User: The target is the chemotaxis response regulator protein-glutamate methylesterase CheB, from an Omnitrophica bacterium.

Target sequence: MMIKKILVIDDDATSVHLMQARLKEKGFEVIVANDGDVGLEKASVINPDLIILDVEMPRMNGYTFMTALKKDEKLKSTRVIVLTSNKDTAPIFARKGIKVYLIKPVDFDKLFEAIDMMSQLS

Starting minibinder sequence: GVVVRQDGDSALDVFVPGGLRVEVLARDDFVLVNISDPKGGYMFPLESIRDLELMIRHLKRLRDETDSPDDKIVYATAVRFVEGALARARRRAQ

Here is the predicted structure of the unmutated complex.
């Protein structure tokens, strides 16, 4: 599976802008959302190949986002890379089918390796 | 040099102080691999034989691509540990 369209969901404007720039530089089409509700709406419209999700958002945490995503018939199989500052939460999200986590701060070389690995794991 | 900390078949923590670290937690129903260095990290929960096979290939690629002798040892040690987990997973599937 080839990943071309990426939705980044993160409430930190500086992090989002940097991630968008670095991903676009690598040739990805990048759409951004600054909260989970906006992210779900955009995902429904654009049908991304990959969602990069910061699970530590104040209005809608990543667990709530993943629950909503898995209930949506069109989006439940969408691939997700989770960004977290707490590696201890990984087993919780594994039950939601998350196969890749990035530990903040984001290292872009590791992000690109994770995207490549995601394309192979499925 | 490289530091290796291992709890039997269930956990591995192999690292270069101040550098590359690979942590593996192995259970009957999943294997968790965390790869990190001072710039950041990524983590992979692996639940199937196919996932374990892909992770071994990934770790071997990282081992072969680095020019650091110590990093090669870290990745090679992780490969052996995950290969053990794969062998056990295959036996449970029989």
């Amino acid at each position: 599976m080839m990943i071309k369209k990426i939705l980044v969901i993160d409430d930190d404007a500086t992090s989002v802008h940097l991630m968008q720039a670095r991903l676009k530089e690598k040739g990805f089409e990048v759409i951004v959302a600054n909260d989970g509700d906006v992210g779900l709406e955009k995902a429904s419209v654009i049908n991304p190949d990959l969602i990069i999700l910061d699970v530590e958002m104040p209005r809608m945490n990543g667990y709530t986002f993943m629950t909503a995503l898995k209930k949506d018939e069109k989006l439940k199989s969408t691939r997700v890379i989770v960004l977290t500052s707490n590696k201890d939460t990984a087993p919780i999200f594994a039950r939601k089918g998350i196969k890749v986590y990035l530990i903040k701060p984001v290292d872009f070389d590791k992000l690109f390796e994770a995207i490549d690995m995601m394309s192979q794991l499925s | 040099g490289v530091v290796v900390r291992q709890d039997g078949d269930s956990a591995l923590d192999v690292f270069v102080p101040g550098g590359l670290r690979v942590e593996v937690l192995a259970r009957d129903d999943f294997v968790l691999v965390n790869i990190s260095d001072p710039k950041g990290g990524y983590m992979f929960p692996l639940e199937s034989i196919r996932d374990l096979e892909l992770m071994i290939r990934h770790l071997k690629r990282l081992r072969d691509e680095t020019d650091s002798p110590d990093d090669k040892i870290v990745y090679a040690t992780a490969v052996r540990f995950v290969e053990g987990a794969l062998a056990r997973a295959r036996r449970r599937a029989q």

Reply: Every structure and every effect on binding discussed here is a prediction from a computer model, not a measurement.

User: The first round is Y42F. The binder's Y42, on strand 5, lies against the target's L102, K110 and E113 and hydrogen-bonds to E113. Would the mutant be predicted to hold on more firmly?

Reply: No, far less firmly, so the starting sequence remains the working design. The model cannot place the mutant with confidence. Phenylalanine lacks only the hydroxyl, which suggests that the bond to E113 matters.

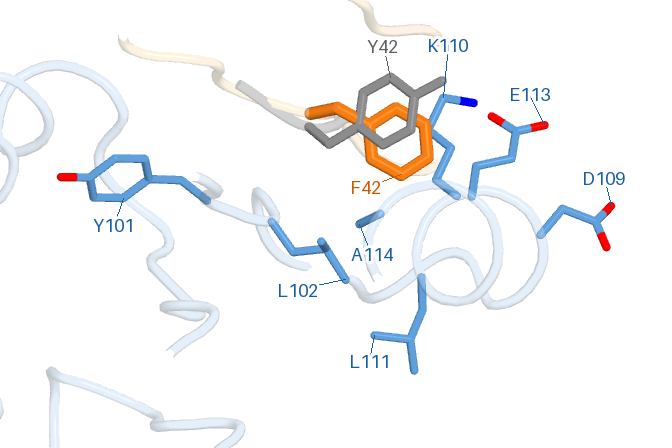
Y42F overlaid on the earlier design's pose near the target's L102, K110 and E113, with the old side chain gray, the new one orange and target residues blue. Only one of the repeated predictions is pictured each time, with dashes for its possible hydrogen bonds; a bond that most other predictions lack is treated as absent in the text.

User: On the same strand, F44 rests against the target's V100 and M117. Is F44Y predicted to help or harm the complex?

Reply: To harm it greatly, and it is dropped. No reliable binding position emerges. A polar hydroxyl is probably unwelcome on this greasy patch.

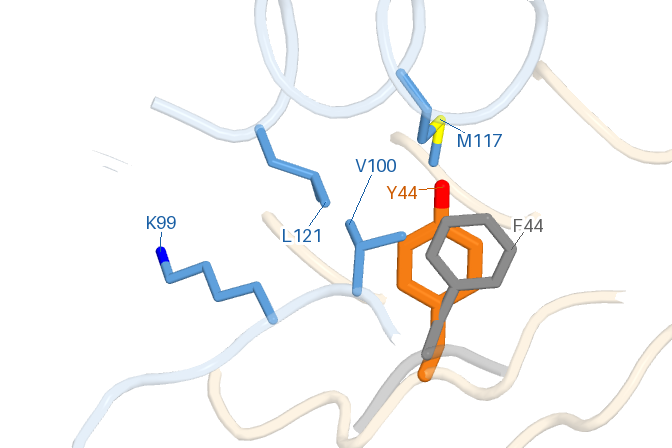
F44Y overlaid on the earlier design's pose, with the target's V100 and M117.

User: S36, on strand 4, only grazes the target's K110. Sort S36E by its prediction: stronger binder, weaker binder or no change.

Reply: Stronger, and it joins the working design. E36 forms a salt bridge with the target's K87, and elsewhere the binder's S48 and D51 gain hydrogen bonds to the target's S122. Glutamate probably supplies the reach and negative charge that serine lacks.

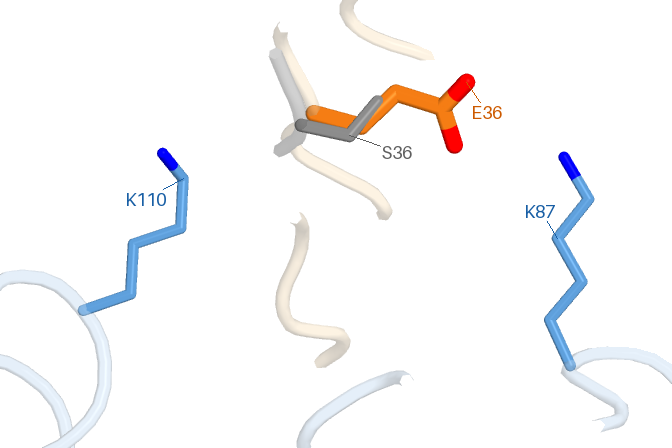
S36E with the target's K87 and K110.

User: H58, on helix 1, leans against the target's M117. With H58Y, is the expected grip firmer?

Reply: No, much weaker, so histidine stays. The modelled arrangement becomes uncertain. The larger ring may crowd the helix against the target, though there are no dependable contacts to confirm that.

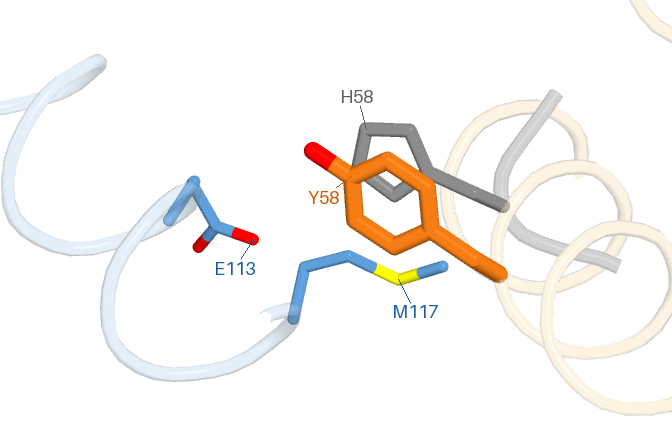
H58Y with the target's E113 and M117.

User: The loop residue K39 now just brushes the target's P105 and D107. Does the model find K39R helpful or harmful?

Reply: Very harmful, and lysine is kept. R39 lies against D107 and forms a salt bridge with it. That looks favorable, so the contacts do not explain the drop.

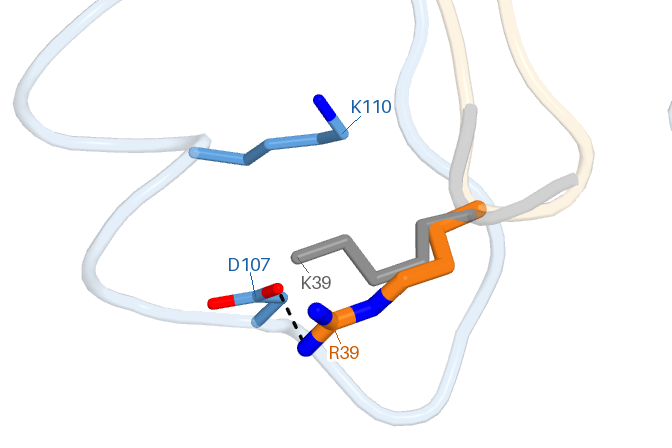
K39R with the target's D107 and K110, the old binder overlaid on the new pose.

User: G40, on strand 5, has only faint contact with the target's D107 and K110. Is G40Q a predicted gain, a loss or neither?

Reply: A large loss, so it is discarded. The model finds no convincing fit. Glycine fits tight spaces and allows unusual backbone angles, and either property could be needed here.

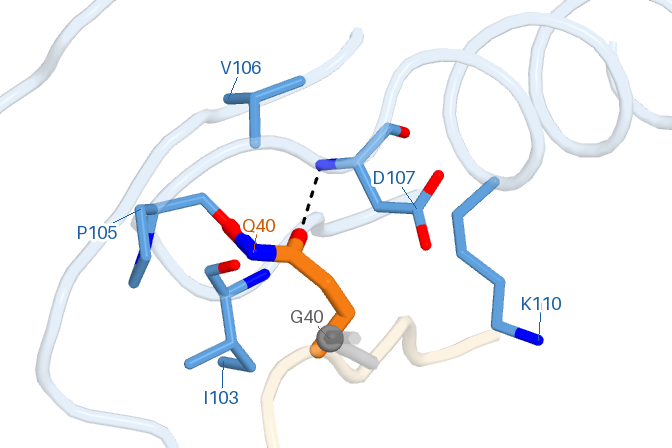
G40Q with the target's I103, P105, D107 and K110.

User: L32, on strand 4, skims the target's A90. Would L32R tighten the predicted hold?

Reply: No, it loosens it, and leucine stays. R32 makes no lasting target contact, and the binder's P45 loses touch with the target's A94. A long, charged side chain may unsettle the neighboring packing while offering nothing in return.

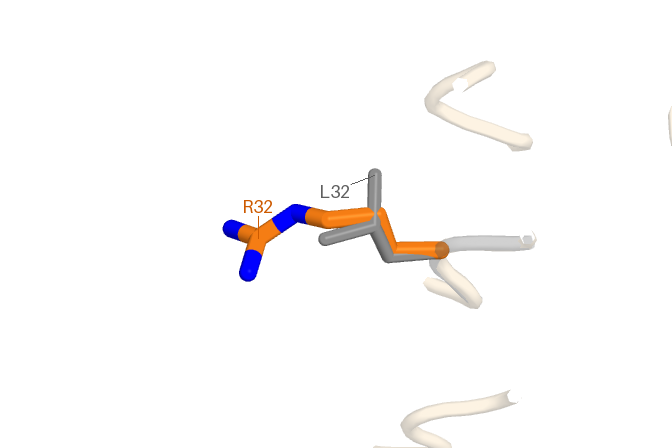
L32R, the old binder overlaid on the new pose, with no target residue close enough to draw.

User: L54, on helix 1, sits against the target's Q120 and L121. Should we expect L54K to help or hurt?

Reply: It is predicted to hurt badly and is not kept. K54 still touches both residues and adds a hydrogen bond to the Q120 backbone, while the binder's S48 loses its bond to the target's S122. A long, charged side chain likely suits this largely nonpolar spot poorly.

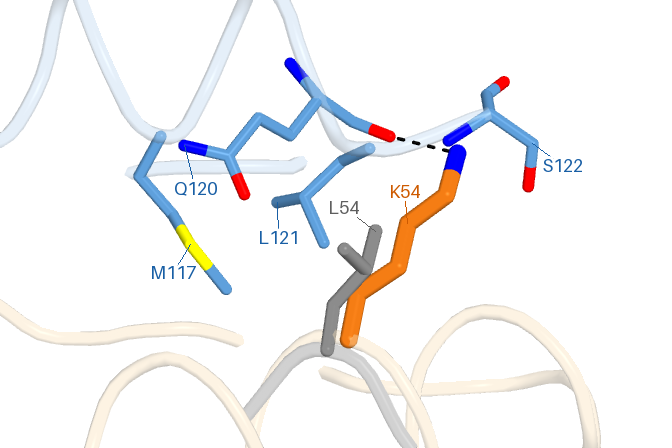
L54K with the target's M117, Q120, L121 and S122.

User: Next door, M55 makes slight contact with the target's M117. Where does the model put M55R: stronger, weaker or unchanged?

Reply: Weaker, so methionine remains. R55 still only grazes M117, but other contacts shift. The binder's Y42 reaches M117, and its H58 and R61 form polar links to the target's E113. Meanwhile, the binder's S48 loses its bond to the target's S122, and its D51 loses L121 and the S122 backbone. The helix seems to settle differently, at a net cost.

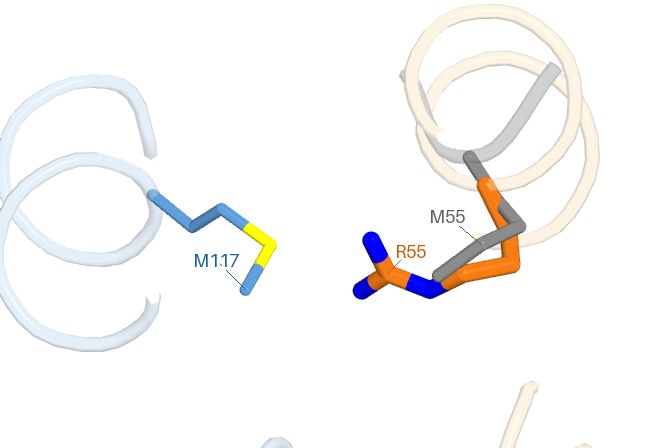
M55R with the target's M117.

User: Back to K39, with its light touch on the target's P105 and D107. Would K39Y be computed to bind more firmly?

Reply: No, less firmly, and it is set aside. Y39 just brushes D107. Both arginine and tyrosine fare worse than lysine, so this loop may dislike bulky, flat groups, though the contacts give no clear reason.

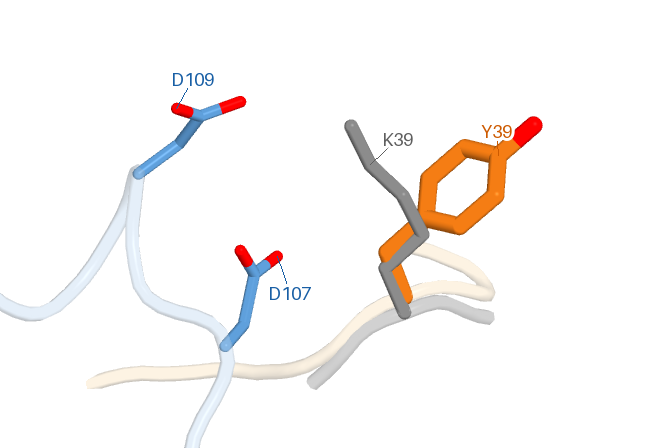
K39Y with the target's D107 and D109.

User: Is L54F helpful or harmful in the prediction, replacing the leucine that meets the target's Q120 and L121?

Reply: Severely harmful, so the working design is unchanged. The mutant has no trustworthy placement on the target. Phenylalanine is nonpolar like leucine, so its bulk and shape are the likelier problems.

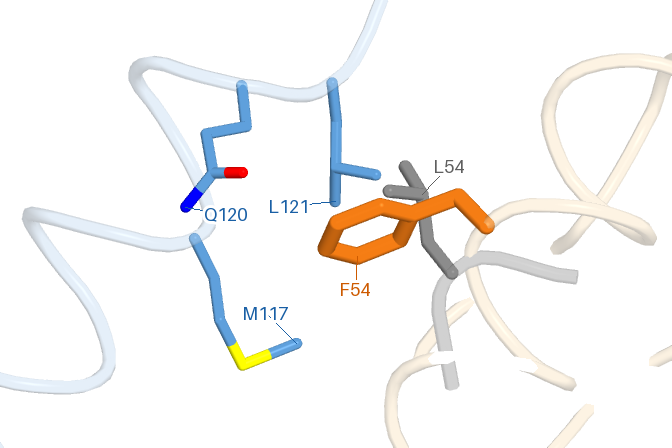
L54F with the target's M117, Q120 and L121.

User: Now L54V, at that same contact with Q120 and L121. Is the predicted binding stronger, weaker or the same?

Reply: Stronger, and V54 joins E36 in the working design. Valine keeps both contacts and adds the target's M117. Taken with lysine and phenylalanine, this suggests that a compact nonpolar side chain lets the helix sit more snugly.

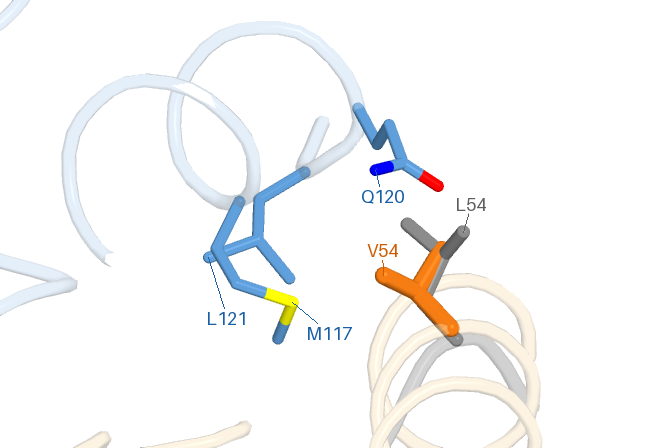
L54V with the target's M117, Q120 and L121.

User: Y42 still contacts the target's L102 and K110 and hydrogen-bonds to its E113. Would Y42D give a firmer modelled complex?

Reply: No, a far weaker one, and tyrosine stays. The model cannot settle on how it binds. Aspartate gives up the ring and brings a negative charge near E113. Since phenylalanine also fares badly, the site appears to need the ring and hydroxyl together.

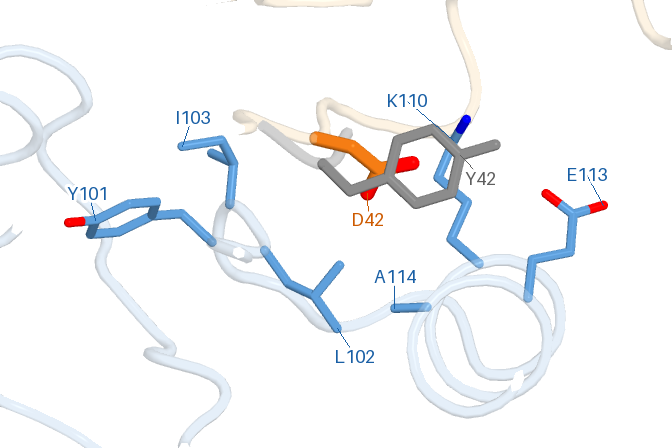
Y42D with the target's L102, K110 and E113.

User: L62, on helix 1, is only just in contact with the target's E113. Does L62Y help or harm the computed complex?

Reply: It does substantial harm and is left out. Y62 presses against E113 and hydrogen-bonds to it. The binder's H58 gains bonds to the target's E113 and Q120, and its M55 closes on the target's M117. But the binder's Y42 loses its own bond to E113, and the new contacts probably cannot replace it.

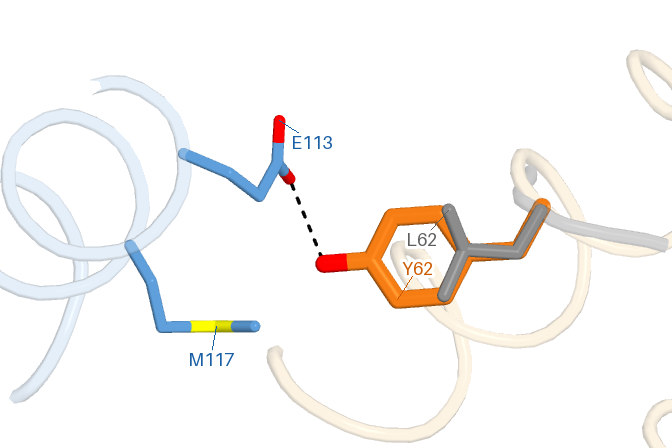
L62Y with the target's E113 and M117.

User: P45, on strand 5, nestles against the target's A94, K99 and Y101. Which bin does the prediction give P45H: stronger, weaker or no change?

Reply: Much stronger, and it enters the working design. H45 keeps the A94 contact and, in place of packing against K99 and Y101, makes a backbone-to-backbone hydrogen bond with K99. The binder's L46 gains contact with the target's L121, though its S48 loses the bond to S122.

Proline has no backbone NH to donate, so replacing it plausibly extends the strand pairing already made by the binder's G41 and M43 with the target's I103 and Y101. The gain may owe more to removing proline than to adding histidine.

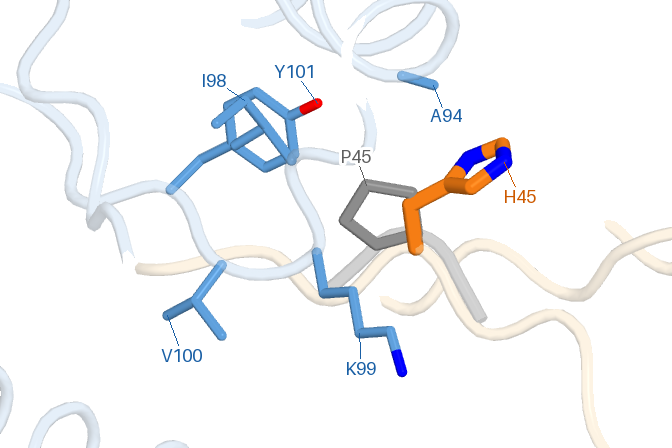
P45H with the target's A94, K99 and Y101.

User: F44 still lies against the target's V100 and M117. With E36, V54 and H45 in place, would F44Y be expected to hold more firmly?

Reply: No, less firmly, so phenylalanine remains. This time the model does place the binder, with Y44 against the same residues. The binder's H58 loses a contact with the target's E113, and its D37 moves away from the like-charged target residue D107. In both backgrounds, the hydroxyl seems a poor match for this nonpolar patch.

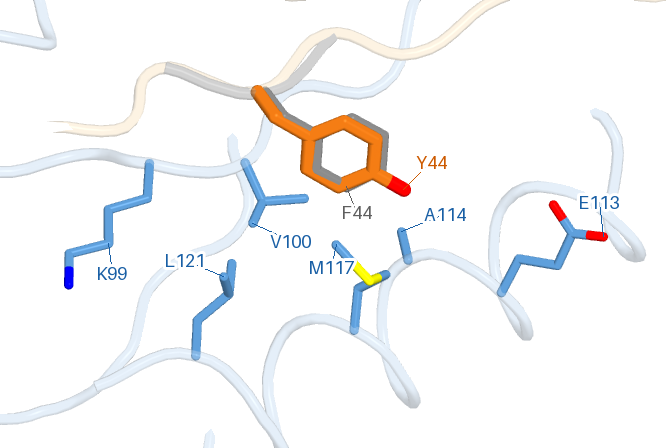
F44Y with the target's V100, M117 and L121.

User: G41, on strand 5, hydrogen-bonds backbone to backbone with the target's I103. Is G41S predicted to be helpful or harmful?

Reply: Neither. It is roughly neutral and is not adopted. S41 keeps that bond and adds packing against I103, while the binder's M43 loses contact with the target's A90. The backbone likely does the main work here, leaving room for a small side chain.

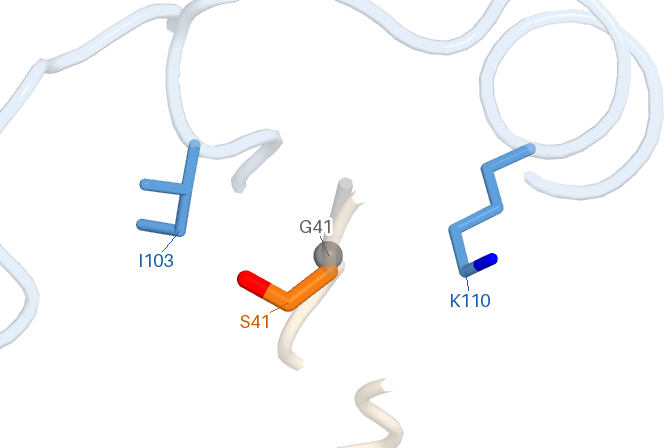
G41S with the target's I103 and K110.

User: N34, on strand 4, lightly touches the target's K87. Does N34F come out stronger, weaker or unchanged in the model?

Reply: About unchanged, so asparagine stays. F34 lies against the target's K87 and I103, but the binder's E36 loses its salt bridge to K87, and its L46 loses the target's L121. The gains and losses appear to cancel.

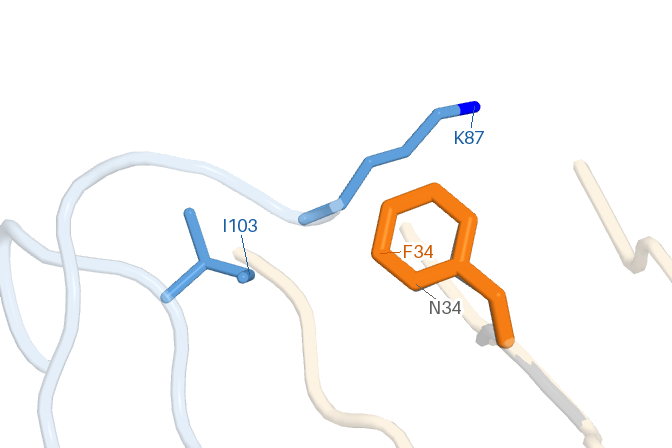
N34F with the target's K87 and I103.

User: R61, on helix 1, forms a salt bridge with the target's D116. Would R61Y make the predicted hold firmer?

Reply: No, it is about as firm as before, and arginine is retained. Y61 has no consistent target contact, while the binder's R57 gains a hydrogen bond to the target's Q120. Either the salt bridge contributes little or the new bond compensates.

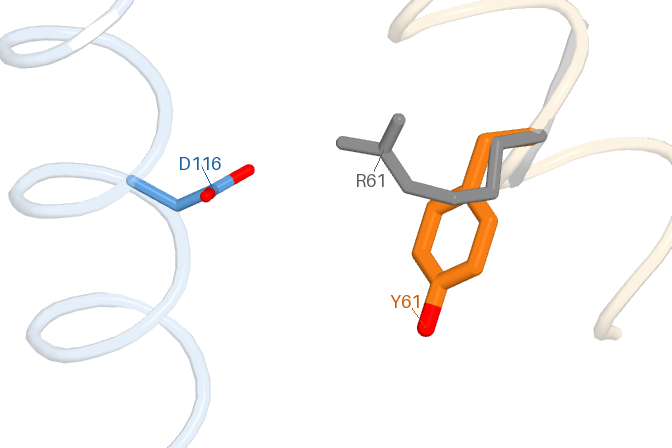
R61Y with the target's D116.

User: Which design is best overall?

Reply: The one carrying S36E, L54V and P45H. It is predicted to bind far better than the starting design, and the model is confident in its interface.

Final sequence: GVVVRQDGDSALDVFVPGGLRVEVLARDDFVLVNIEDPKGGYMFHLESIRDLEVMIRHLKRLRDETDSPDDKIVYATAVRFVEGALARARRRAQ

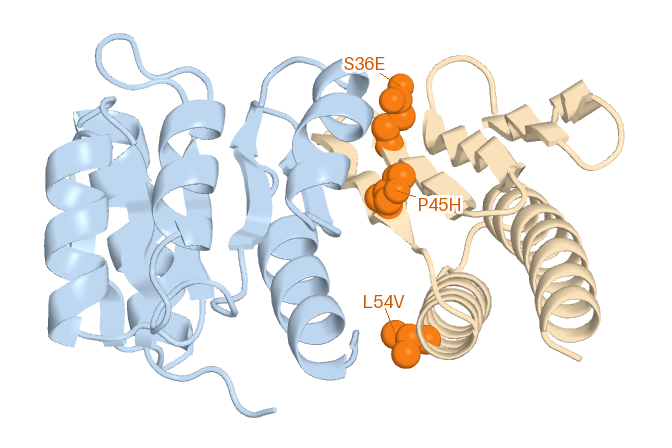
The whole final complex, with the target pale blue, the binder pale orange and the side chains that differ from the start as orange spheres.

User: What does this target want from a binder?

Reply: The predictions favor a strand whose backbone pairs with the target's I103, Y101 and K99 through binder positions 41, 43 and 45. They favor glycine at 40, glycine or serine at 41, and histidine over proline at 45. Along that strand, the binder's Y42 offers a ring to the target's L102 and K110 and a hydroxyl to its E113, while F44 offers a purely nonpolar ring to the target's V100 and M117.

On the binder's helix, they favor compact valine at 54, against the target's M117, Q120 and L121, and histidine over tyrosine at 58. An acidic residue at 36 suits the target's K87, whereas the binder's R61 salt bridge appears replaceable.

The predictions argue against arginine at binder positions 32, 39 and 55, tyrosine at 39 and 44, and long or bulky side chains at 54. They also discourage adding contacts at the expense of the bond between the binder's Y42 and the target's E113, as tyrosine at 62 does.